# Fitting a nanobody to a putative pterin-4-alpha-carbinolamine dehydratase

A protein surface of exposed aromatic rings and small helical residues, bordered by polar groups, poses a double problem: a binder must cover the nonpolar parts while replacing the water it strips from the polar ones. The site studied here is such a surface, on a putative pterin-4-alpha-carbinolamine dehydratase from Alphaproteobacteria. All structures and binding effects below were computed, not measured.

Target sequence: MATKLTSEELNDAVGGLDGWTKVDGRDAIEKTFKFADFGAAFAFMTEVAAKADAMDHHPEWFNVYSTVKVTLATHDAGGVTGLDIELAKFMDAAA

Starting nanobody: QVQLQESGGGLVQPGGSLRLSCIASGRIDDDYVMGWFRQVPGKERTFVSGIFWADEKTYYVNSVKGRFTISRDRAKNTVYLQMNSLKPEDTAVYYCAALSLKPTKAYWGQGTQVTVSS

Structure prediction before any mutation:
């Protein structure tokens, strides 16, 4: 079972990420990814889905054309864990 | 759980046509986007075309607009790619993809070879 990050650990982890912010009123992080066109967004989402399956850890996300809005949290832990940070880093690299 | 099977690839002369089919086994819901990617040996898989299952909204990479048409048959659980005016640059392995948005899942076919050569 993944362990929920402390407030200090979360602040440090988010500070080390590019463009991720904490969600107001929820222990979660979020980022909006913007792509040149739908094809780029589709390719990004399919690559992330494969990683998410391998981790058994999936994003909450929303796609409109070339934009993908992502929220990460670990339901079983009630907040953000190292799994969310790992997936966030993967998404940044895949974008 | 979705499994995808492509067919319709082959060898064709420049200017010719092919129609690719991708049959999905399993349930395809309105939360799905289906599409085609292609891969030339030694290069990354790249987007060709996509279609939203619910409303059939379509997208194409610029290099195939006006030549390729994506469509779907809900009753046959099948996506098609009609490829007209084929060029040597279209030579690749074509992969069918299905992406569920809720929950997030991606599925790939095994690929079908398209070769455009005189």
């Amino acid at each position: 079972m993944a362990t929920k990050l402390t407030s200090e650990e979360l602040n440090d982890a988010v500070g080390g990420l590019d463009g991720w912010t904490k969600v107001d009123g929820r222990d979660a992080i979020e980022k909006t990814f913007k792509f040149a066109d739908f094809g780029a967004a589709f390719a990004f989402m399919t690559e992330v889905a494969a990683k998410a399956d391998a981790m058994d850890h999936h994003p909450e996300w929303f796609n409109v054309y070339s934009t993908v809005k992502v929220t990460l949290a670990t339901h079983d832990a009630g907040g953000v864990t190292g799994l969310d940070i790992e997936l966030a880093k993967f998404m940044d690299a895949a974008a | 759980q979705v499994q995808l099977q492509e067919s319709g690839g082959g060898l064709v002369q420049p200017g010719g046509s092919l129609r690719l089919s991708c049959i999905a086994s399993g349930r395809i819901d309105d939360d799905y986007v289906m599409g085609w990617f292609r891969q030339v040996p030694g290069k990354e898989r790249t987007f060709v075309s996509g279609i939203f299952w619910a409303d059939e909204k379509t997208y194409y990479v610029n290099s195939v607009k006006g030549r390729f048409t994506i469509s779907r048959d809900r009753a046959k659980n099948t996506v098609y790619l009609q490829m007209n005016s084929l060029k040597p640059e279209d030579t690749a392995v074509y992969y069918c993809a299905a992406l569920s948005l809720k929950p997030t899942k991606a599925y790939w076919g095994q690929g079908t070879q398209v070769t455009v050569s005189s």

Numbering is sequential along each chain and follows no antibody scheme. Initially, binder V33, F37, F47, F52, Y59 and L99 gathered around target F38 and F42. Binder A106 and W108 rested on target T46, binder T104 met target A49 and W61, and binder K105 formed a salt bridge with target D53. The starting design was the first running best.

## F to Y at position 52

The model predicted that F to Y at position 52, in CDR2, strengthened the interface. The ring still lay against target F38, while the added hydroxyl allowed hydrogen bonds to target N63 and the backbone of Y65. Binder L101 also gained a backbone hydrogen bond to target W61. Tyrosine apparently suited this boundary between nonpolar and polar surface, and it was carried forward.

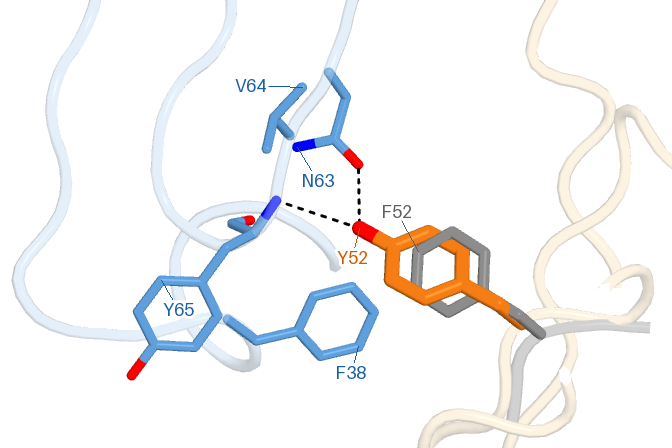
F to Y at position 52 near target F38, N63 and Y65, with the old side chain gray, the new one orange and target residues blue. Each close-up shows one of several predicted models, with close polar atoms joined by dashes; the text follows the consensus of the predictions, so the two can differ.

## G to Y at position 35, L to F at position 101, K to Y at position 105

The variant combining G to Y at position 35, L to F at position 101 and K to Y at position 105 was classified as strongly reducing predicted affinity. The original residues had bordered target F42, M45 and D53, respectively. With three new rings, the nanobody could not be placed reliably, and no single mutation could be blamed. All were dropped.

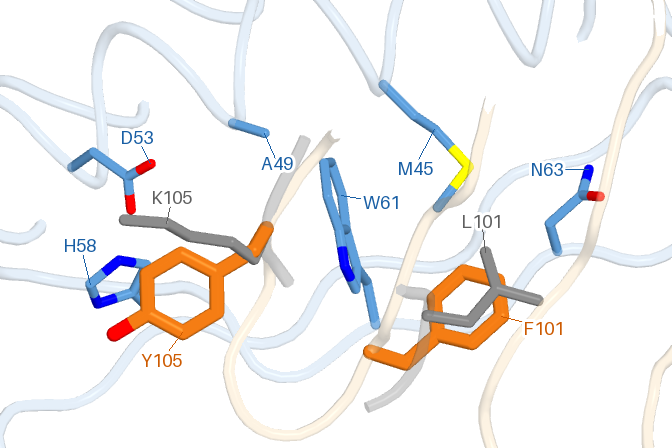
The mutations at positions 101 and 105, with target M45, D53 and W61.

## G to I at position 35

Per the model, binding fell sharply after G to I at position 35, in CDR1. Glycine had only grazed target F42, and isoleucine gave no dependable complex. The lack of a side chain may leave room for that target ring, which would also fit the preceding tyrosine variant. Glycine stayed.

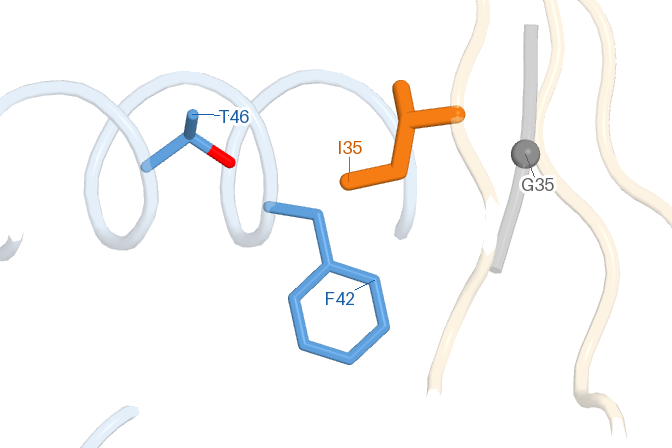
G to I at position 35, with target F42 and T46.

## V to D at position 33

V to D at position 33 was predicted to weaken the interface severely. Valine had touched both F38 and F42 of the target, whereas the aspartate variant yielded no trustworthy arrangement. Burying a carboxylate against phenyl rings costs hydration and offers no countercharge, a likely explanation. The mutation was discarded.

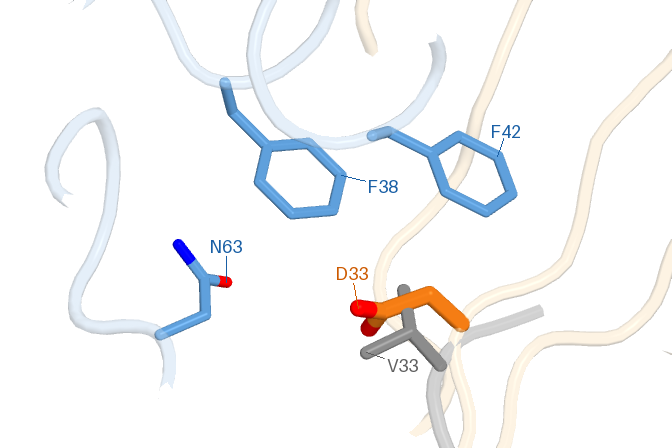
V to D at position 33, with target F38, F42 and N63.

## K to N at position 105

K to N at position 105, in CDR3, was classed as affinity-reducing in the prediction. Lysine had lain along target D53 and paired with its charge. The shorter, neutral asparagine merely brushed target A49 and D53, so the lost salt bridge probably accounted for the decline. Lysine was retained.

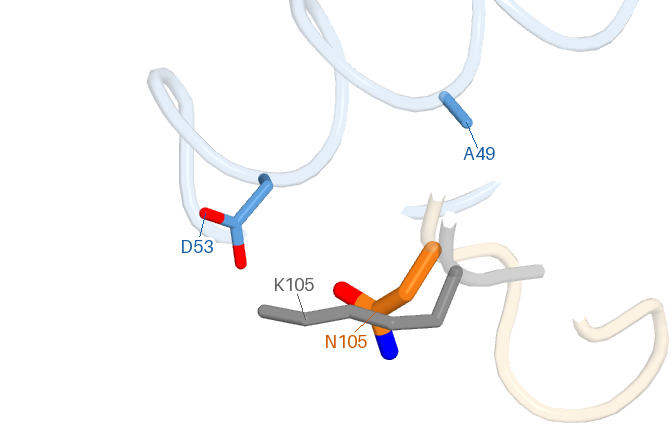
K to N at position 105, with target A49 and D53.

## V to I at position 33

Modelled binding rose above the running best after V to I at position 33. The partners were still target F38 and F42, so no new contact explained the gain. An extra carbon may have filled the space more snugly while preserving the nonpolar character that aspartate lacked. Isoleucine was carried forward.

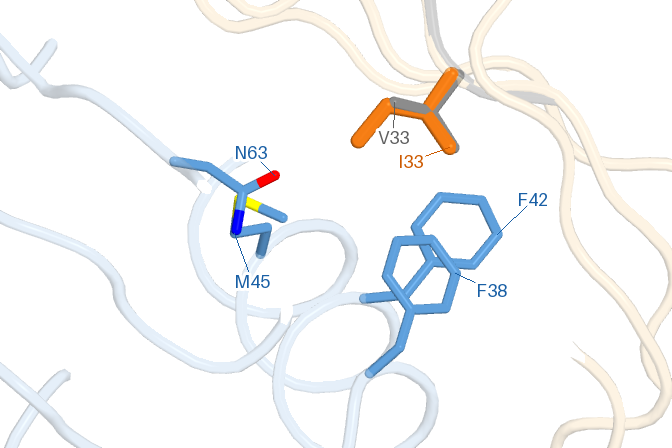
V to I at position 33, with target F38, F42 and M45.

## A to M at position 97

The model indicated that A to M at position 97 greatly weakened the interface. Alanine had scarcely reached target F42. Methionine pressed against target F42 and T46, but binder A106 lost its contact with T46. The longer chain seemed to wedge into an already fitted region, and alanine was kept.

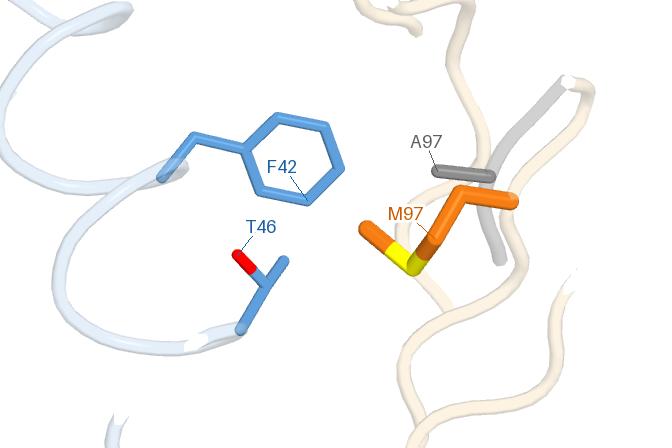
A to M at position 97, with target F42 and T46.

## L to Y at position 99

L to Y at position 99 was classified as causing a large loss of predicted affinity. Leucine had nestled against target F42 and M45, and with tyrosine the binding geometry became uncertain. A rigid ring with a polar tip may fit poorly into this nonpolar space. Leucine remained.

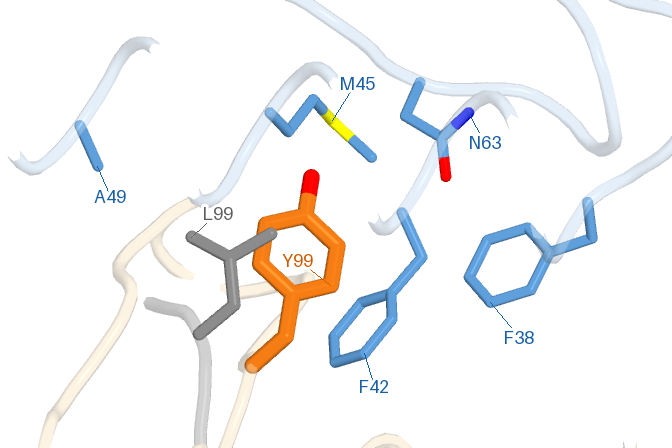
L to Y at position 99, with target F38, F42 and M45.

## A to V at position 106

Per the model, binding moved upward after A to V at position 106. Alanine had met only target T46, while valine also covered A49 and A50. Elsewhere, binder F37 reached target T46, binder L101 reached target F62, and binder T104 reached target H58. The small helical residues apparently left room for a compact branched group. This variant became the running best.

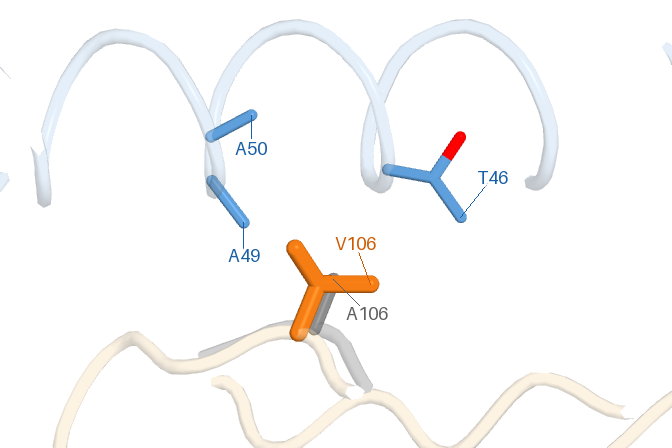
A to V at position 106, with target T46, A49 and A50.

## A to S at position 54

A to S at position 54 left the predicted strength of the interface about the same. Neither residue made lasting contact with the target, so the new hydroxyl presumably had little to engage. The running best was unchanged.

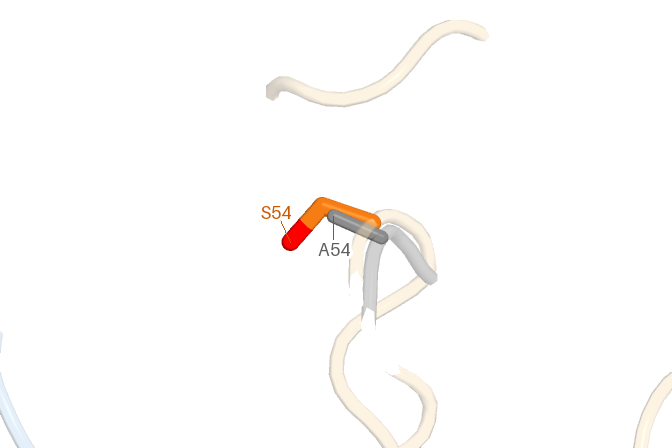
A to S at position 54, with no target residue close enough to draw.

## G to M at position 50

The variant with G to M at position 50 was classed as strongly affinity-reducing by the model. Methionine turned a glancing contact with target F38 into real packing. However, binder I33 lost target F42, and binder F37 lost target A43 and T46. The added bulk probably held these neighbors off the helix. Glycine was retained.

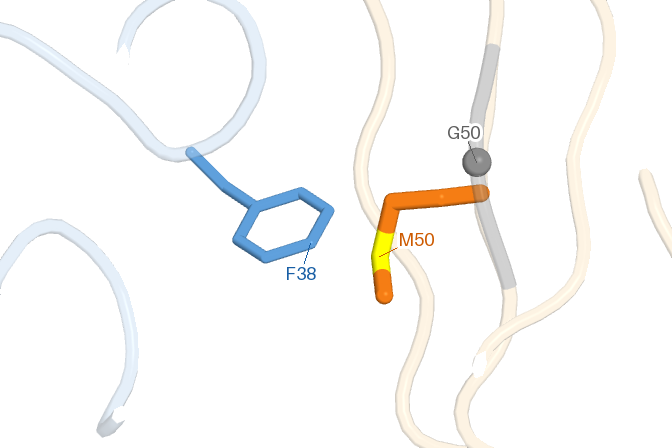
G to M at position 50, with target F38.

## L to V at position 101

Computed binding moved downward after L to V at position 101. Leucine had spanned target M45, W61, F62 and N63, with a backbone hydrogen bond to W61. Valine, probably too short, lost that bond and only skimmed W61. Binder F37 also left target T46. New contacts from binder T104 and K105 did not compensate, and leucine stayed.

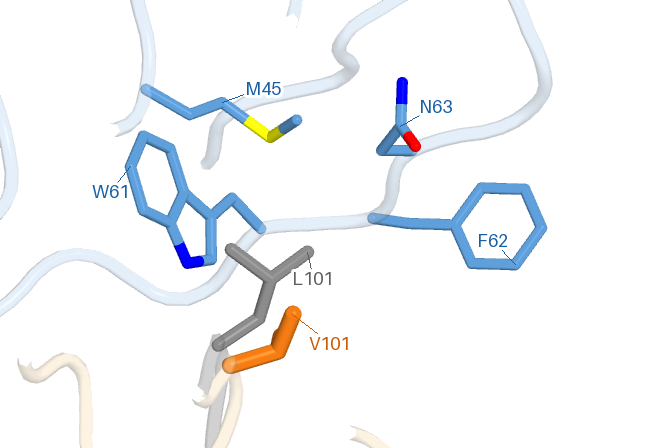
L to V at position 101, with target M45, W61, F62 and N63.

## L to R at position 101

The model predicted a much weaker interface after L to R at position 101. The backbone hydrogen bond to target W61 survived, and binder T104 gained one to target H58, but leucine's packing vanished. Together with valine, this suggested that both shape and nonpolar character mattered here. Arginine was not adopted.

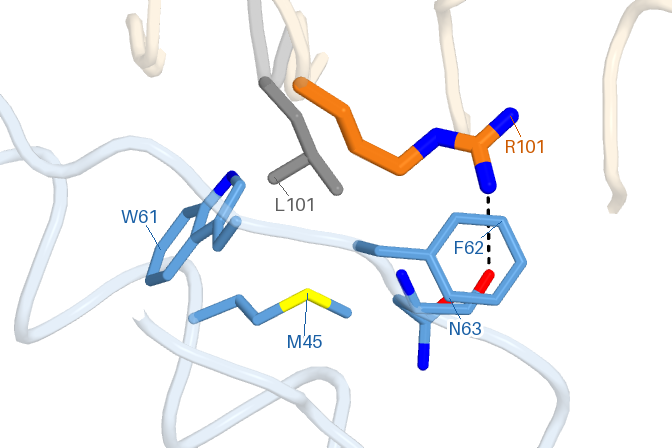
L to R at position 101, with target M45, W61, F62 and N63.

## S to R at position 100, K to S at position 102, T to A at position 104

The combination of S to R at position 100, K to S at position 102 and T to A at position 104 was predicted to be affinity-enhancing. Positions 100 and 102 had no persistent target contact before or after. Like threonine, binder A104 lay on target A49, P59 and W61, but it exchanged a hydrogen bond to W61 for a backbone one to H58.

Binder P103 settled against target H58 and binder K105 against target D53, while binder L101 gave up packing on target M45 and W61, and binder F37 left target T46. The loop may have reseated, though no single mutation could be credited. All three were carried forward.

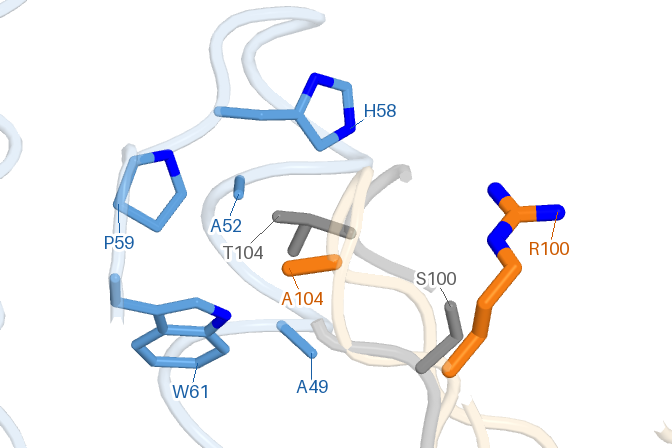
The mutations at positions 100 and 104, with target A49, H58, P59 and W61.

## A to W at position 104

Per the model, binding dropped steeply after A to W at position 104. Tryptophan kept alanine's packing partners and added target M45 and V48, but the backbone hydrogen bond to target H58 disappeared. Binder P103 lost H58 too, and binder V106 lost target A50. The large ring likely displaced the loop, and alanine remained.

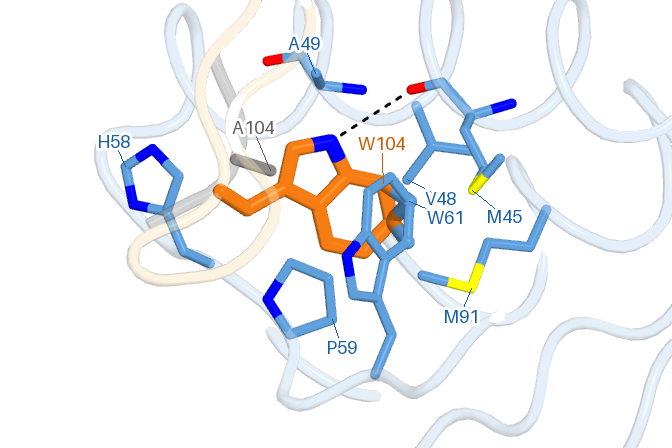
A to W at position 104, with target M45, V48, A49, H58 and W61.

## Y to T at position 52, L to V at position 101, A to R at position 104

Together, Y to T at position 52, L to V at position 101 and A to R at position 104 were classified as greatly reducing predicted affinity. The original residues had hydrogen-bonded to target N63 and Y65, to W61, and to H58, respectively. No credible complex emerged, so the causes could not be separated, although V101 alone had been unfavorable earlier. None was kept.

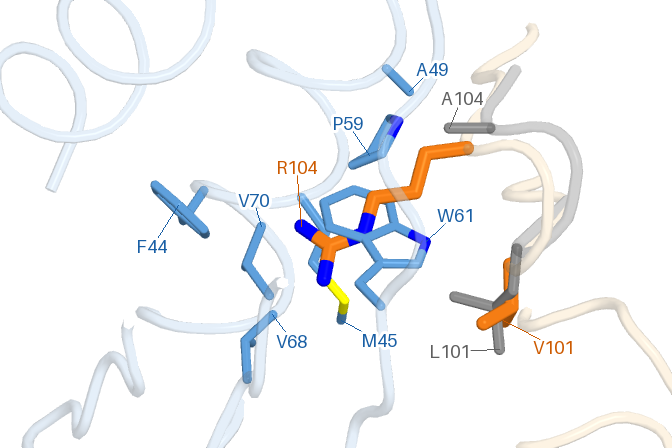
The mutations at positions 101 and 104, laid onto the earlier design's pose, with target M45, A49, P59 and W61.

## Y to I at position 52, Y to A at position 59, L to V at position 99

The model predicted that Y to I at position 52, Y to A at position 59 and L to V at position 99 jointly weakened the interface by a wide margin. Binder I52 and A59 still touched target F38, but the hydrogen bonds from position 52 and the packing on target Y65 were gone. Binder V99 kept target F42 and traded M45 for T46. Binder F47 lost target F38, while binder F37 regained target T46. The smaller residues probably covered the site less well, in shares that remained unresolved. The variant was set aside.

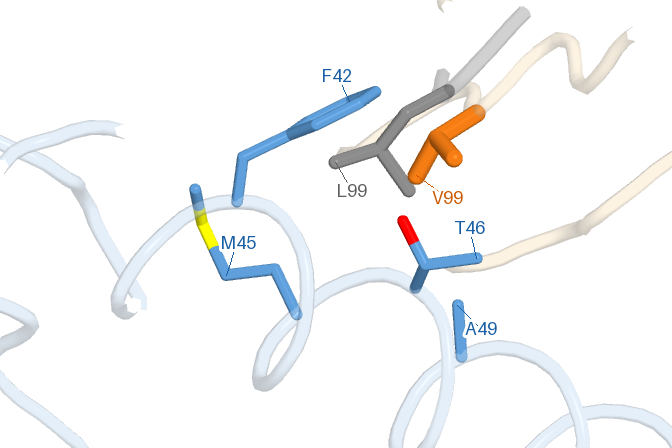
L to V at position 99, with target F42, M45 and T46.

## A to M at position 104

Modelled binding declined after A to M at position 104, though less than with tryptophan. Methionine added packing on target V48 and H58, yet the backbone hydrogen bond to H58 and its contact with binder P103 were again lost. Both results suggested that a small residue let the loop sit closer. Alanine was retained.

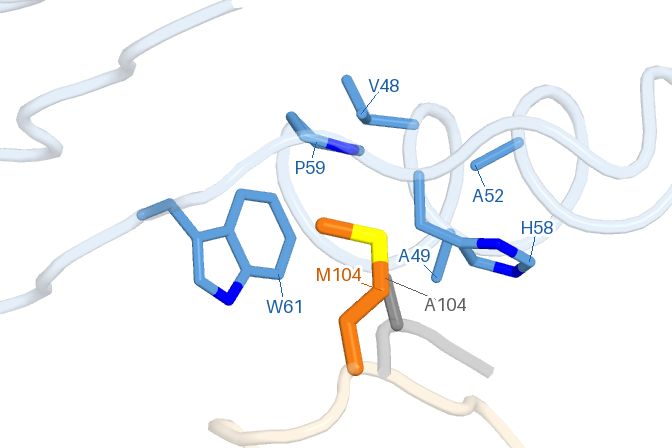
A to M at position 104, with target V48, A49, H58 and W61.

## The overall best design

The best design carried I33, Y52, R100, S102, A104 and V106. It was predicted to bind far better than the starting nanobody, and its interface was modelled with confidence.

Final sequence: QVQLQESGGGLVQPGGSLRLSCIASGRIDDDYIMGWFRQVPGKERTFVSGIYWADEKTYYVNSVKGRFTISRDRAKNTVYLQMNSLKPEDTAVYYCAALRLSPAKVYWGQGTQVTVSS

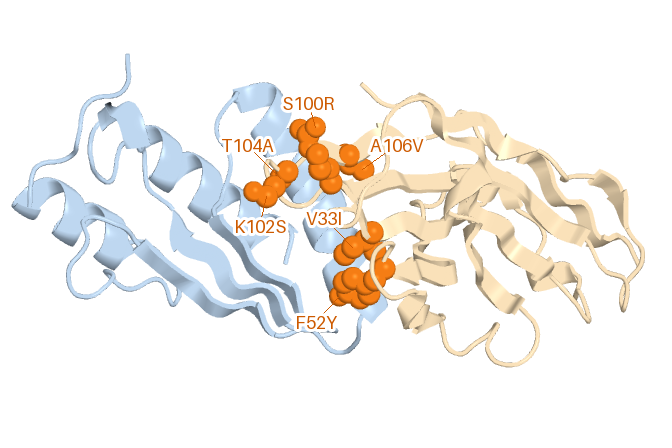
The final complex, with the target pale blue, the binder pale orange and side chains differing from the start as orange spheres.

## What this target wants from a binder

The predictions favor nonpolar cover over target F38 and F42, supplied by binder I33, F37, F47, Y52, Y59 and L99. Tyrosine at position 52 also reaches the polar edge at target N63 and Y65. Along the helix, the favored arrangement puts compact V106 over target T46, A49 and A50, W108 beside T46, and a long cation, K105, against target D53.

Near target H58 and W61, the models favor a close-lying CDR3 with backbone hydrogen bonds from binder L101 and A104. Leucine outperformed valine and arginine at position 101, although its packing did not persist in the final design.

The predictions argue against charge at binder position 33, tyrosine at 99, and added bulk at 35, 50, 97 and 104. Larger side chains there either left the complex uncertain or gained contacts at their neighbors' expense.